Q: The starting design is a 71-residue helical minibinder, and its target is the glucose-like IIB component of a Mannheimia PTS system.

Target: MFFTKHQVKQGGATHPLTKKENSMSNSLTDKALVVIAALGGKENIVDVYSCITRLRVEVKNTQIVEWDKIKSVGALGVVTSGSVIQSIFGSEAEHYRDEIKRILNI

Starting binder: STLEELAYRYREFLDENRAYVEEAAREPRGINKVDDAFYRAYREDYEALPAEDFEELSLAQDREFERRKAA

This is the structural model for those sequences.
Amino acid sequence: MFFTKHQVKQGGATHPLTKKENSMSNSLTDKALVVIAALGGKENIVDVYSCITRLRVEVKNTQIVEWDKIKSVGALGVVTSGSVIQSIFGSEAEHYRDEIKRILNI
Amino acid sequence: STLEELAYRYREFLDENRAYVEEAAREPRGINKVDDAFYRAYREDYEALPAEDFEELSLAQDREFERRKAA
């Protein structure tokens, strides 16, 4: 069951959270952008999916993938099966899948 | 070690759930549901797995699934 709750609150300015005062680049968006670039960009990405612990991305060309950069954003490991790059993010894997798909509009 | 235990349990899991594994092998992304079912069954063991062992475990699991898919 669910209940609907009016949660939108008009603060002074709207709810725009654009404070970027030296915040660490810790947003999922920033990390996902690094992952996309490391995978060779949108043109190299064929499909994005995941299981609970692994982000799985099929790519066209595995030789241009930058493995160390994927690890640098927090992947515990990066492994391949054929043309599928698997980034082991643990519980964050599904968040990366969703964010990458959002950024790439797929 | 936790790595050796999980690798053994994964092989055992695939043997005990052959029909499920065979169904998964016929699907484009079928390994995902096998891996998720295994993760849910062994969540506490995953929590004990050292971070440096995740790559080796993942490789072992993939090889085992592929071996059964090919057989």
């Amino acid at each position: 069951m669910f209940f609907t709750k009016h949660q939108v609150k008009q603060g002074g300015a709207t709810h725009p959270l654009t404070k970027k005062e030296n915040s660490m680049s810790n947003s999922l968006t920033d990390k996902a952008l690094v992952v996309i670039a490391a995978l060779g960009g949108k043109e190299n990405i064929v499909d994005v999916y995941s299981c609970i612990t692994r982000l799985r991305v099929e790519v066209k060309n595995t030789q241009i993938v930058e493995w160390d950069k994927i690890k640098s954003v927090g992947a515990l490991g990066v492994v391949t099966s054929g043309s599928v790059i698997q980034s082991i993010f643990g519980s964050e894997a599904e968040h990366y899948r969703d964010e990458i798909k959002r950024i790439l509009n797929i | 070690s936790t790595l050796e235990e999980l690798a053994y349990r994964y092989r055992e899991f695939l043997d005990e759930n052959r029909a499920y594994v065979e169904e998964a092998a016929r699907e484009p992304r079928g390994i995902n549901k096998v891996d998720d079912a295994f993760y849910r069954a062994y969540r506490e063991d995953y929590e004990a797995l050292p971070a440096e062992d995740f790559e080796e475990l993942s490789l072992a699991q993939d090889r085992e699934f592929e071996r059964r898919k090919a057989a």

How does the binder sit?

A: All structures and binding effects here are computed, not measured in a laboratory. The binder's third helix lies against the target's Cys51-Ile52-Thr53 loop, with its Asp35 forming salt bridges to target Arg54 and Arg56. Its fourth helix covers the target strands bearing Leu76, Val79 and Ile88. Each step is compared with the working design, the best so far.

Q: What comes of the swaps N32D and D62L?

A: Binder Asn32 touches target Tyr49 and Cys51 and hydrogen-bonds to Arg56 and the Ser50 backbone. Binder Asp62 pairs with target Arg54 and hydrogen-bonds to Gln86. Predicted binding is far weaker, with no reliable pose. Burying a charge or losing polar partners could each be responsible.

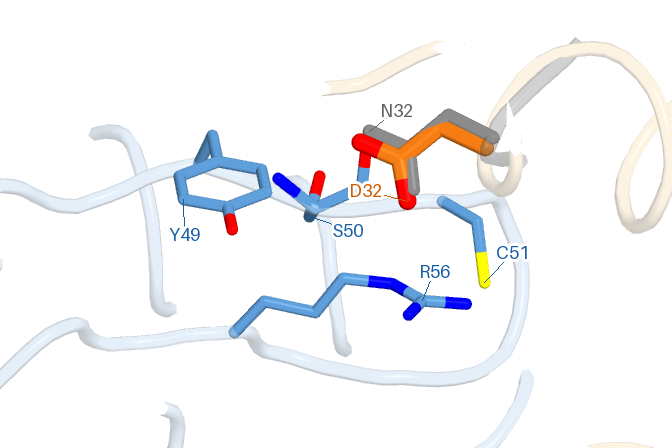
N32D beside target Tyr49, Ser50, Cys51 and Arg56, with the old side chain gray, the new one orange and target residues blue. In every panel, a dashed line is a polar contact in that particular model; only those that persist from model to model count as bonds in the text.

Q: And S58K with Q61L?

A: On the fourth helix, Ser58 grazes target Arg54 and Ile88, and Gln61 hydrogen-bonds to that arginine. Computed binding goes down sharply, and the binder's placement becomes uncertain. A long, positive lysine may sit badly beside the arginine, though neither swap is isolated.

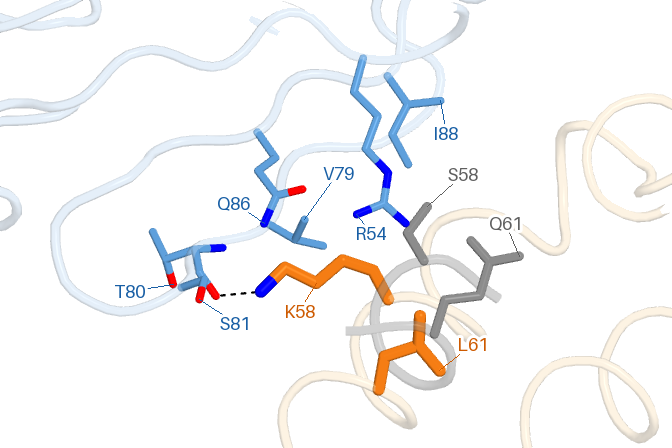
S58K and Q61L near target Arg54, Val79, Gln86 and Ile88.

Q: What about R29Q with F54I?

A: Arg29, in a binder loop, forms a salt bridge with target Asp47 and rests on Tyr49. Binder Phe54 covers target Leu76 and Ile88. The pair is predicted to impair binding. The pose shifts and binder Tyr46 reaches target Thr53, but Gln29 keeps only the tyrosine contact and Ile54 only the isoleucine. Either loss might matter.

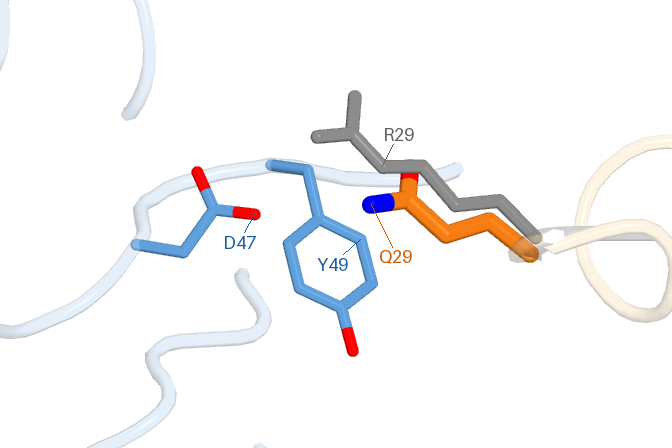
R29Q by target Asp47 and Tyr49, with the old binder overlaid on the new pose.

Q: How does R29H fare alone?

A: It replaces the same arginine beside target Asp47 and Tyr49. Predicted binding is stronger, and this becomes the working design. His29 hydrogen-bonds to the aspartate and lies against the tyrosine, while a shifted pose brings binder Ser58 against target Arg54. The salt bridge appears dispensable when a compact polar ring serves both partners.

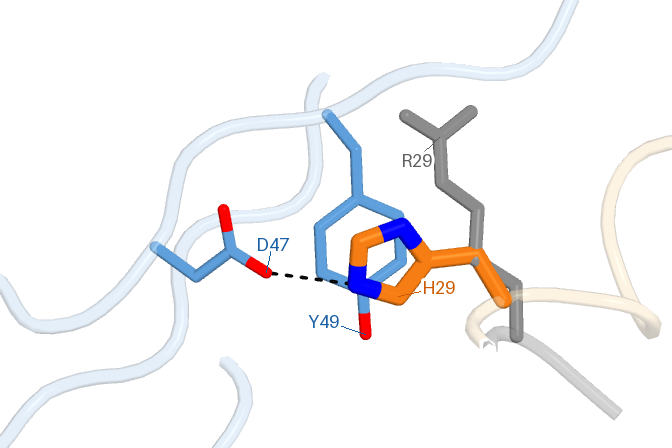
R29H beside target Asp47 and Tyr49.

Q: What do I31Y and Y39A do?

A: In the third helix, Ile31 contacts target Arg56, and Tyr39 lies over target Ile52 and Thr53. The calculation strongly disfavors the pair and gives no dependable pose. Alanine may leave the target loop uncovered, but added bulk at binder position 31 could also hurt.

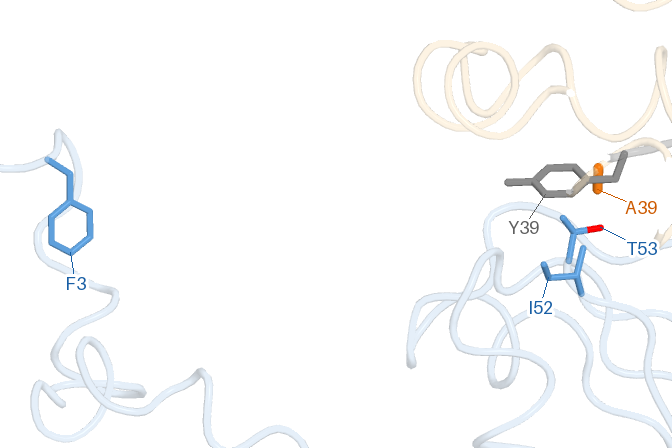
Y39A near target Phe3, Ile52 and Thr53.

Q: And Y39H by itself?

A: Here only the tyrosine over target Ile52 and Thr53 changes. The variant is a much poorer predicted binder, without a trustworthy pose. A smaller, more polar ring apparently cannot replace tyrosine's broad surface.

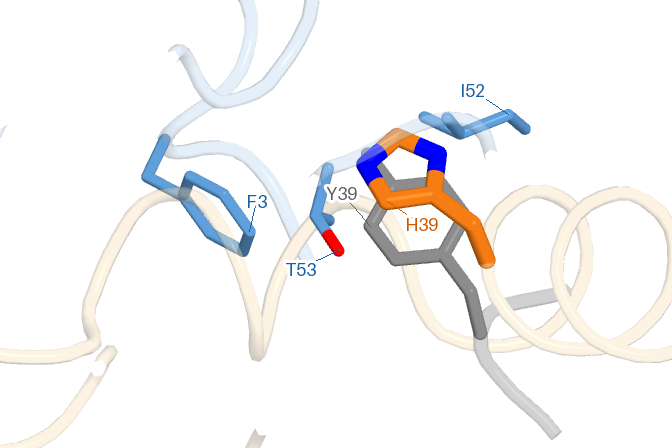
Y39H near target Phe3, Ile52 and Thr53.

Q: What happens with R40A and P50A?

A: Binder Arg40 leans on target Ile52, while Pro50, in a binder loop, has no lasting target contact. Computed binding goes down steeply, leaving the pose unresolved. Lost packing or a more flexible loop before the fourth helix could explain it.

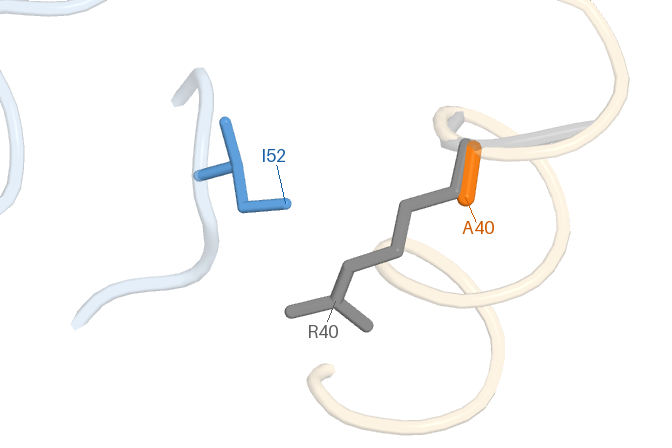
R40A beside target Ile52, with the variant overlaid on the earlier pose.

Q: How about D36V with A51I?

A: Binder Asp36 touches target Cys51 and Ile52 and hydrogen-bonds to the Ile52 backbone, though it lies near the like-charged target Glu94. Binder Ala51 just brushes target Leu76. Predicted binding is far weaker, with no convincing placement. Valine removes the charge but cannot make that hydrogen bond, and the new isoleucine may crowd the interface.

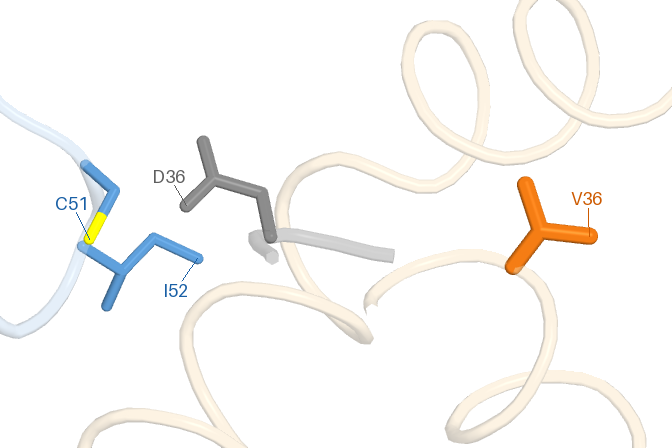
D36V by target Cys51 and Ile52, with the variant overlaid on the earlier pose.

Q: What does S58E do?

A: Binder Ser58 now touches and hydrogen-bonds to target Arg54. The swap is predicted to impair binding severely, and no reliable pose emerges. Glutamate's charge should suit arginine, so, taken with the earlier lysine, this suggests a shortage of room.

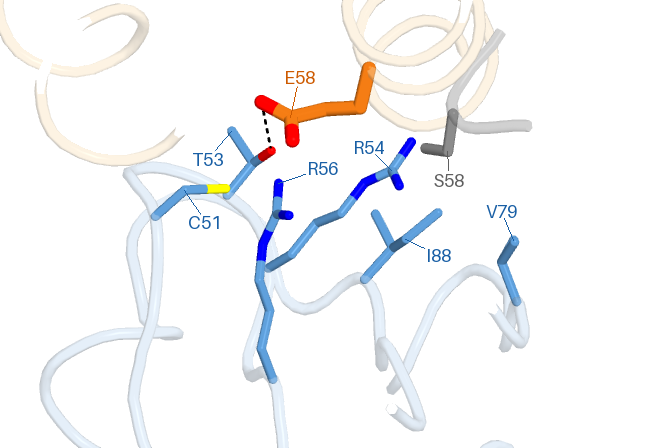
S58E among target Thr53, Arg54, Arg56, Val79 and Ile88.

Q: And F54K with S58A?

A: Binder Phe54 covers target Leu76 and Ile88, and Ser58 bonds to target Arg54. Computed binding goes up greatly, and both swaps enter the working design. Lys54 keeps the Ile88 contact, and Ala58 rests against the arginine. Binder Asn32, Tyr46 and Ala51 gain packing against target Ser50, Thr53 and Leu76 respectively, while binder Gln61 and Asp62 lose their polar links to target Arg54. A closer overall fit may outweigh those losses, but neither swap can be credited alone.

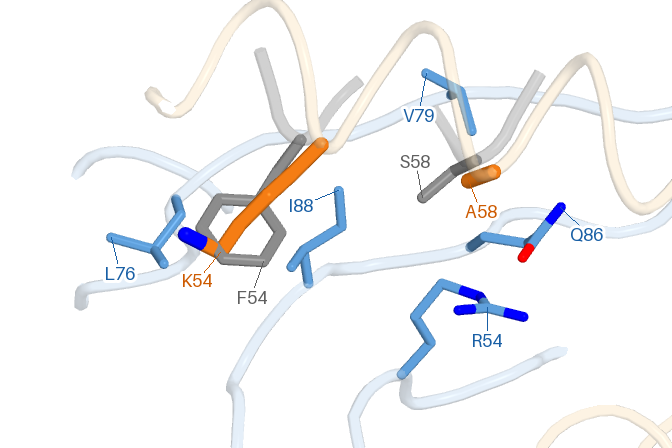
S58A and F54K near target Arg54, Leu76, Val79 and Ile88.

Q: What about E55V?

A: Binder Glu55 forms a salt bridge with target Lys71, hydrogen-bonds to the Val78 backbone and lies along Gly77 and Val79. The variant is a poorer predicted binder. Val55 touches target Leu76 and Ile88 instead, and other contacts rearrange, with binder Lys54 leaving Ile88. Hydrophobic contact seems an inadequate substitute for glutamate's polar anchoring.

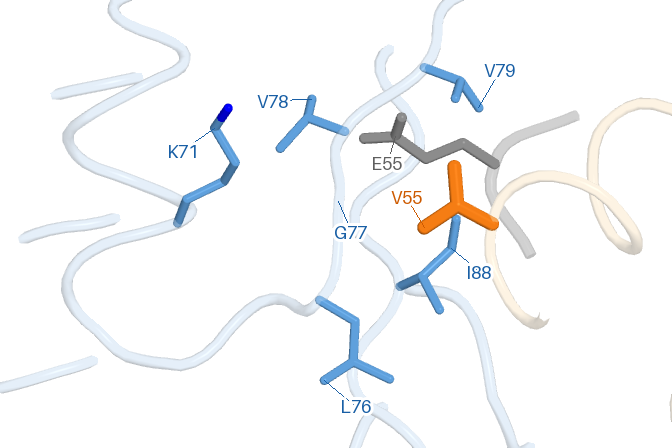
E55V among target Lys71, Leu76, Val78, Val79 and Ile88.

Q: How do N32A and R40L fare?

A: Binder Asn32 sits against target Ser50 and Cys51, hydrogen-bonding to the Ser50 backbone and Arg56. Binder Arg40 contacts target Ile52. The calculation favors the pair, which joins the working design. Ala32 nestles against target Tyr49, Cys51 and Arg56, and Leu40 keeps the Ile52 contact. Binder Gln61 regains its bond to target Arg54, while binder Ile31 and Asp62 lose interactions with target Arg56. Nonpolar packing plausibly suits both sites, though their shares are unknown.

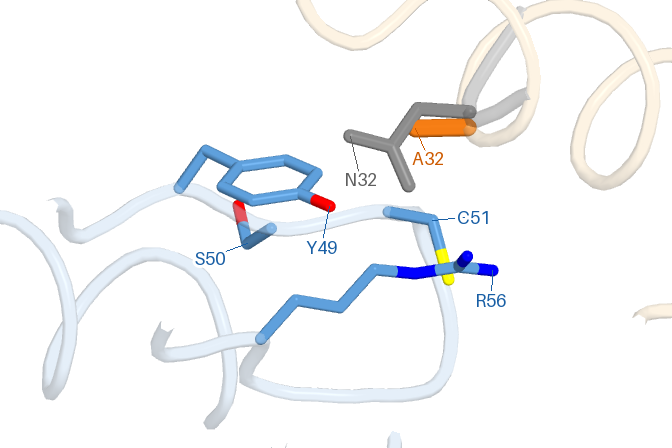
N32A by target Tyr49, Ser50, Cys51 and Arg56, with the old binder overlaid on the new pose.

Q: What does Y46N do?

A: Tyr46, on the third helix, touches target Thr53. Predicted binding is much weaker. Asn46 makes no stable contact, and binder Ala32 and Lys54 lose target Cys51 and Ile88 respectively. The large ring may help seat both helices.

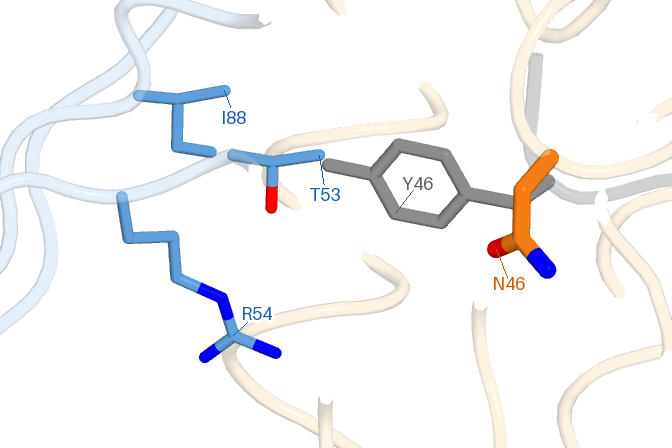
Y46N near target Thr53, Arg54 and Ile88.

Q: And E22R with A60I?

A: Neither Glu22, on the binder's second helix, nor Ala60, on its fourth, consistently touches the target. Computed binding is about the same, so the working design stays. The replacements also lack steady contacts, which probably explains the indifference.

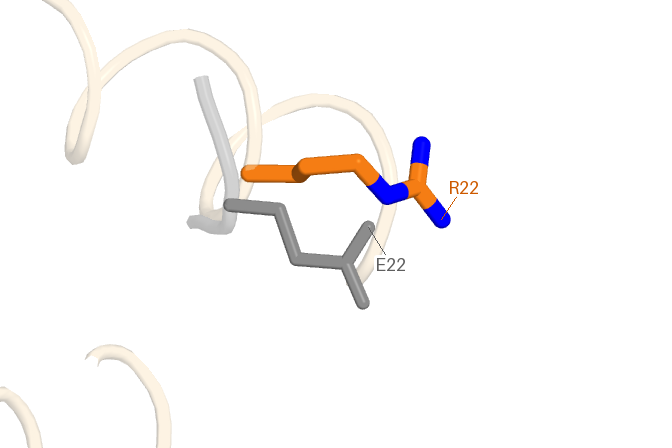
E22R, with no target residue close enough to draw.

Q: What comes of N17Q with A58E?

A: Binder Asn17 lies in a loop without steady target contact, and Ala58 rests on target Arg54. The pair is strongly disfavored by the calculation. Gln17 stays uninvolved, while Glu58 forms a salt bridge with target Arg54, hydrogen-bonds to Thr53 and touches Ile88. Those gains do not explain the result. However, binder Lys54 and Glu55 lose target Ile88 and Val79 respectively, consistent with a long side chain disturbing the helix's fit.

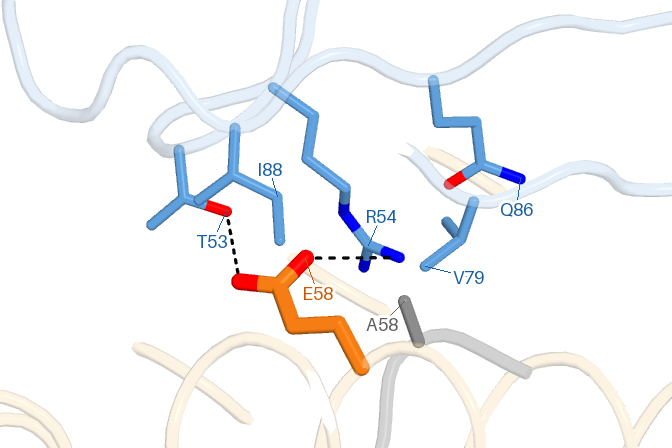
A58E among target Thr53, Arg54, Val79 and Ile88.

Q: How about I31V with A32E?

A: Binder Ile31 only skims target Arg56, while Ala32 fits against target Tyr49, Cys51 and Arg56. Computed binding goes down a long way. Val31 still skims the arginine, but Glu32 keeps only the cysteine. Binder Lys54 moves from target Ile88 to Leu76, and binder Gln61 loses its hydrogen bond. Alongside N32D, this suggests that acids suit position 32 poorly, though neither appears alone.

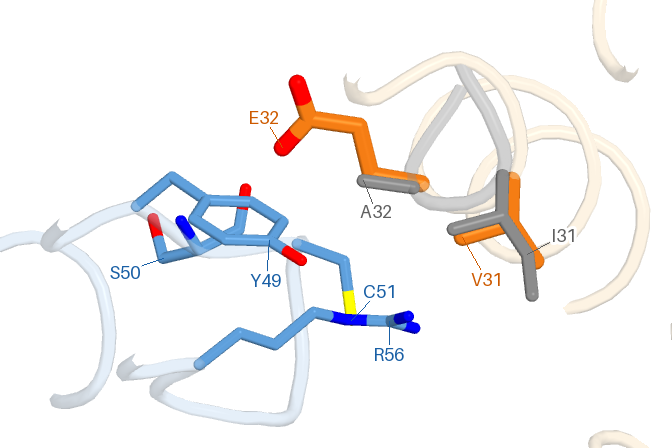
A32E and I31V near target Tyr49, Ser50, Cys51 and Arg56.

Q: And Y20F with A32S?

A: Tyr20, on the binder's second helix, has no regular target partner, and Ala32 touches target Tyr49, Cys51 and Arg56. Predicted binding is essentially unchanged, and neither swap is kept. Phe20 finds no partner either, while Ser32 touches target Cys51 and hydrogen-bonds to the Ser50 backbone. Other contacts come and go, but serine seems small enough to fit.

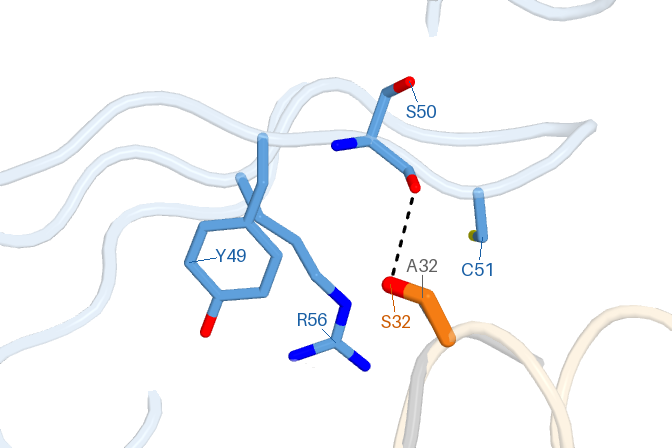
A32S by target Tyr49, Ser50, Cys51 and Arg56, with the old binder overlaid on the new pose.

Q: What do Y39Q and E55R do?

A: Binder Tyr39 covers target Ile52 and Thr53, and Glu55 engages target Lys71 and the strand around Val78. The result is a far poorer predicted binder with no credible pose. Losing the ring and setting a positive charge near the lysine could both contribute.

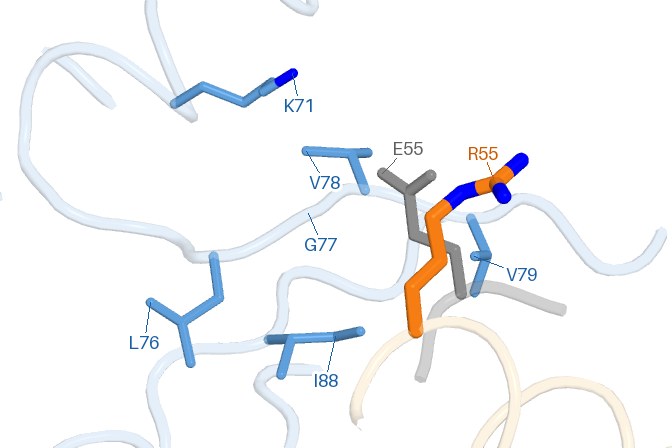
E55R near target Lys71, Gly77, Val78 and Val79.

Q: What about A7S with Y20F?

A: Ala7 and Tyr20, on the binder's first and second helices, make no persistent target contact. Computed binding holds roughly level, and the working design stays. Ser7 and Phe20 make none either, so these mild changes appear tolerated.

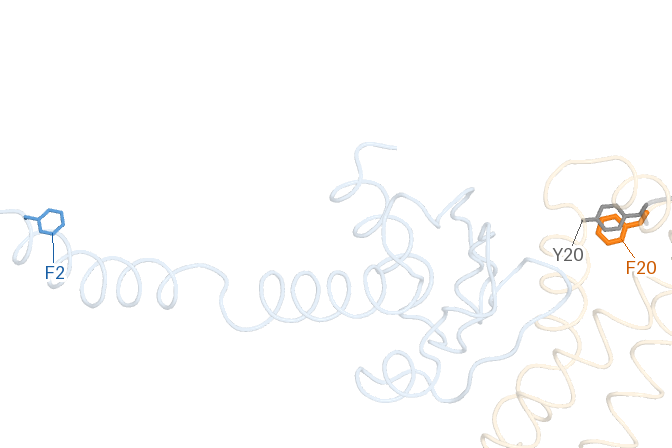
Y20F near target Phe2.

Q: Which design is best overall?

A: It is the one carrying R29H, N32A, R40L, F54K and S58A. Its predicted binding is far stronger than the starting design's, and its interface is modelled with confidence.

Final binder: STLEELAYRYREFLDENRAYVEEAAREPHGIAKVDDAFYLAYREDYEALPAEDKEELALAQDREFERRKAA

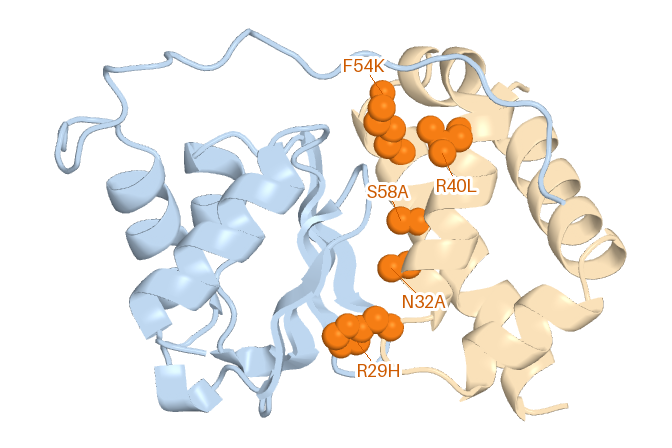
The final complex, with the target pale blue, the binder pale orange and side chains that differ from the start as orange spheres.

Q: What does this target want from a binder?

A: On the binder's third helix, the predictions favor broad rings, Tyr39 and Tyr46, against the target's Ile52-Thr53 loop, each supported by a single swap. They also favor a small, uncharged alanine or serine at position 32, together with leucine at 40, and histidine at loop position 29. Binder Asp36 bonds to the target loop's backbone, and Asp35 pairs with target Arg54 and Arg56, although no swap tests Asp35.

On the fourth helix, they favor Glu55 facing target Lys71 and the Val78 backbone, and the combination of Lys54 on target Ile88 with a small Ala58 against target Arg54. Binder Leu59 adds packing on target Val79, while Gln61 and Asp62 supply hydrogen bonds.

The predictions argue against shrinking either interface tyrosine, giving up the acid at 55, placing long charged side chains at 58 and, less certainly, putting acids at 32. Even beside the target's arginines, they appear to favor a close fit over an extra salt bridge.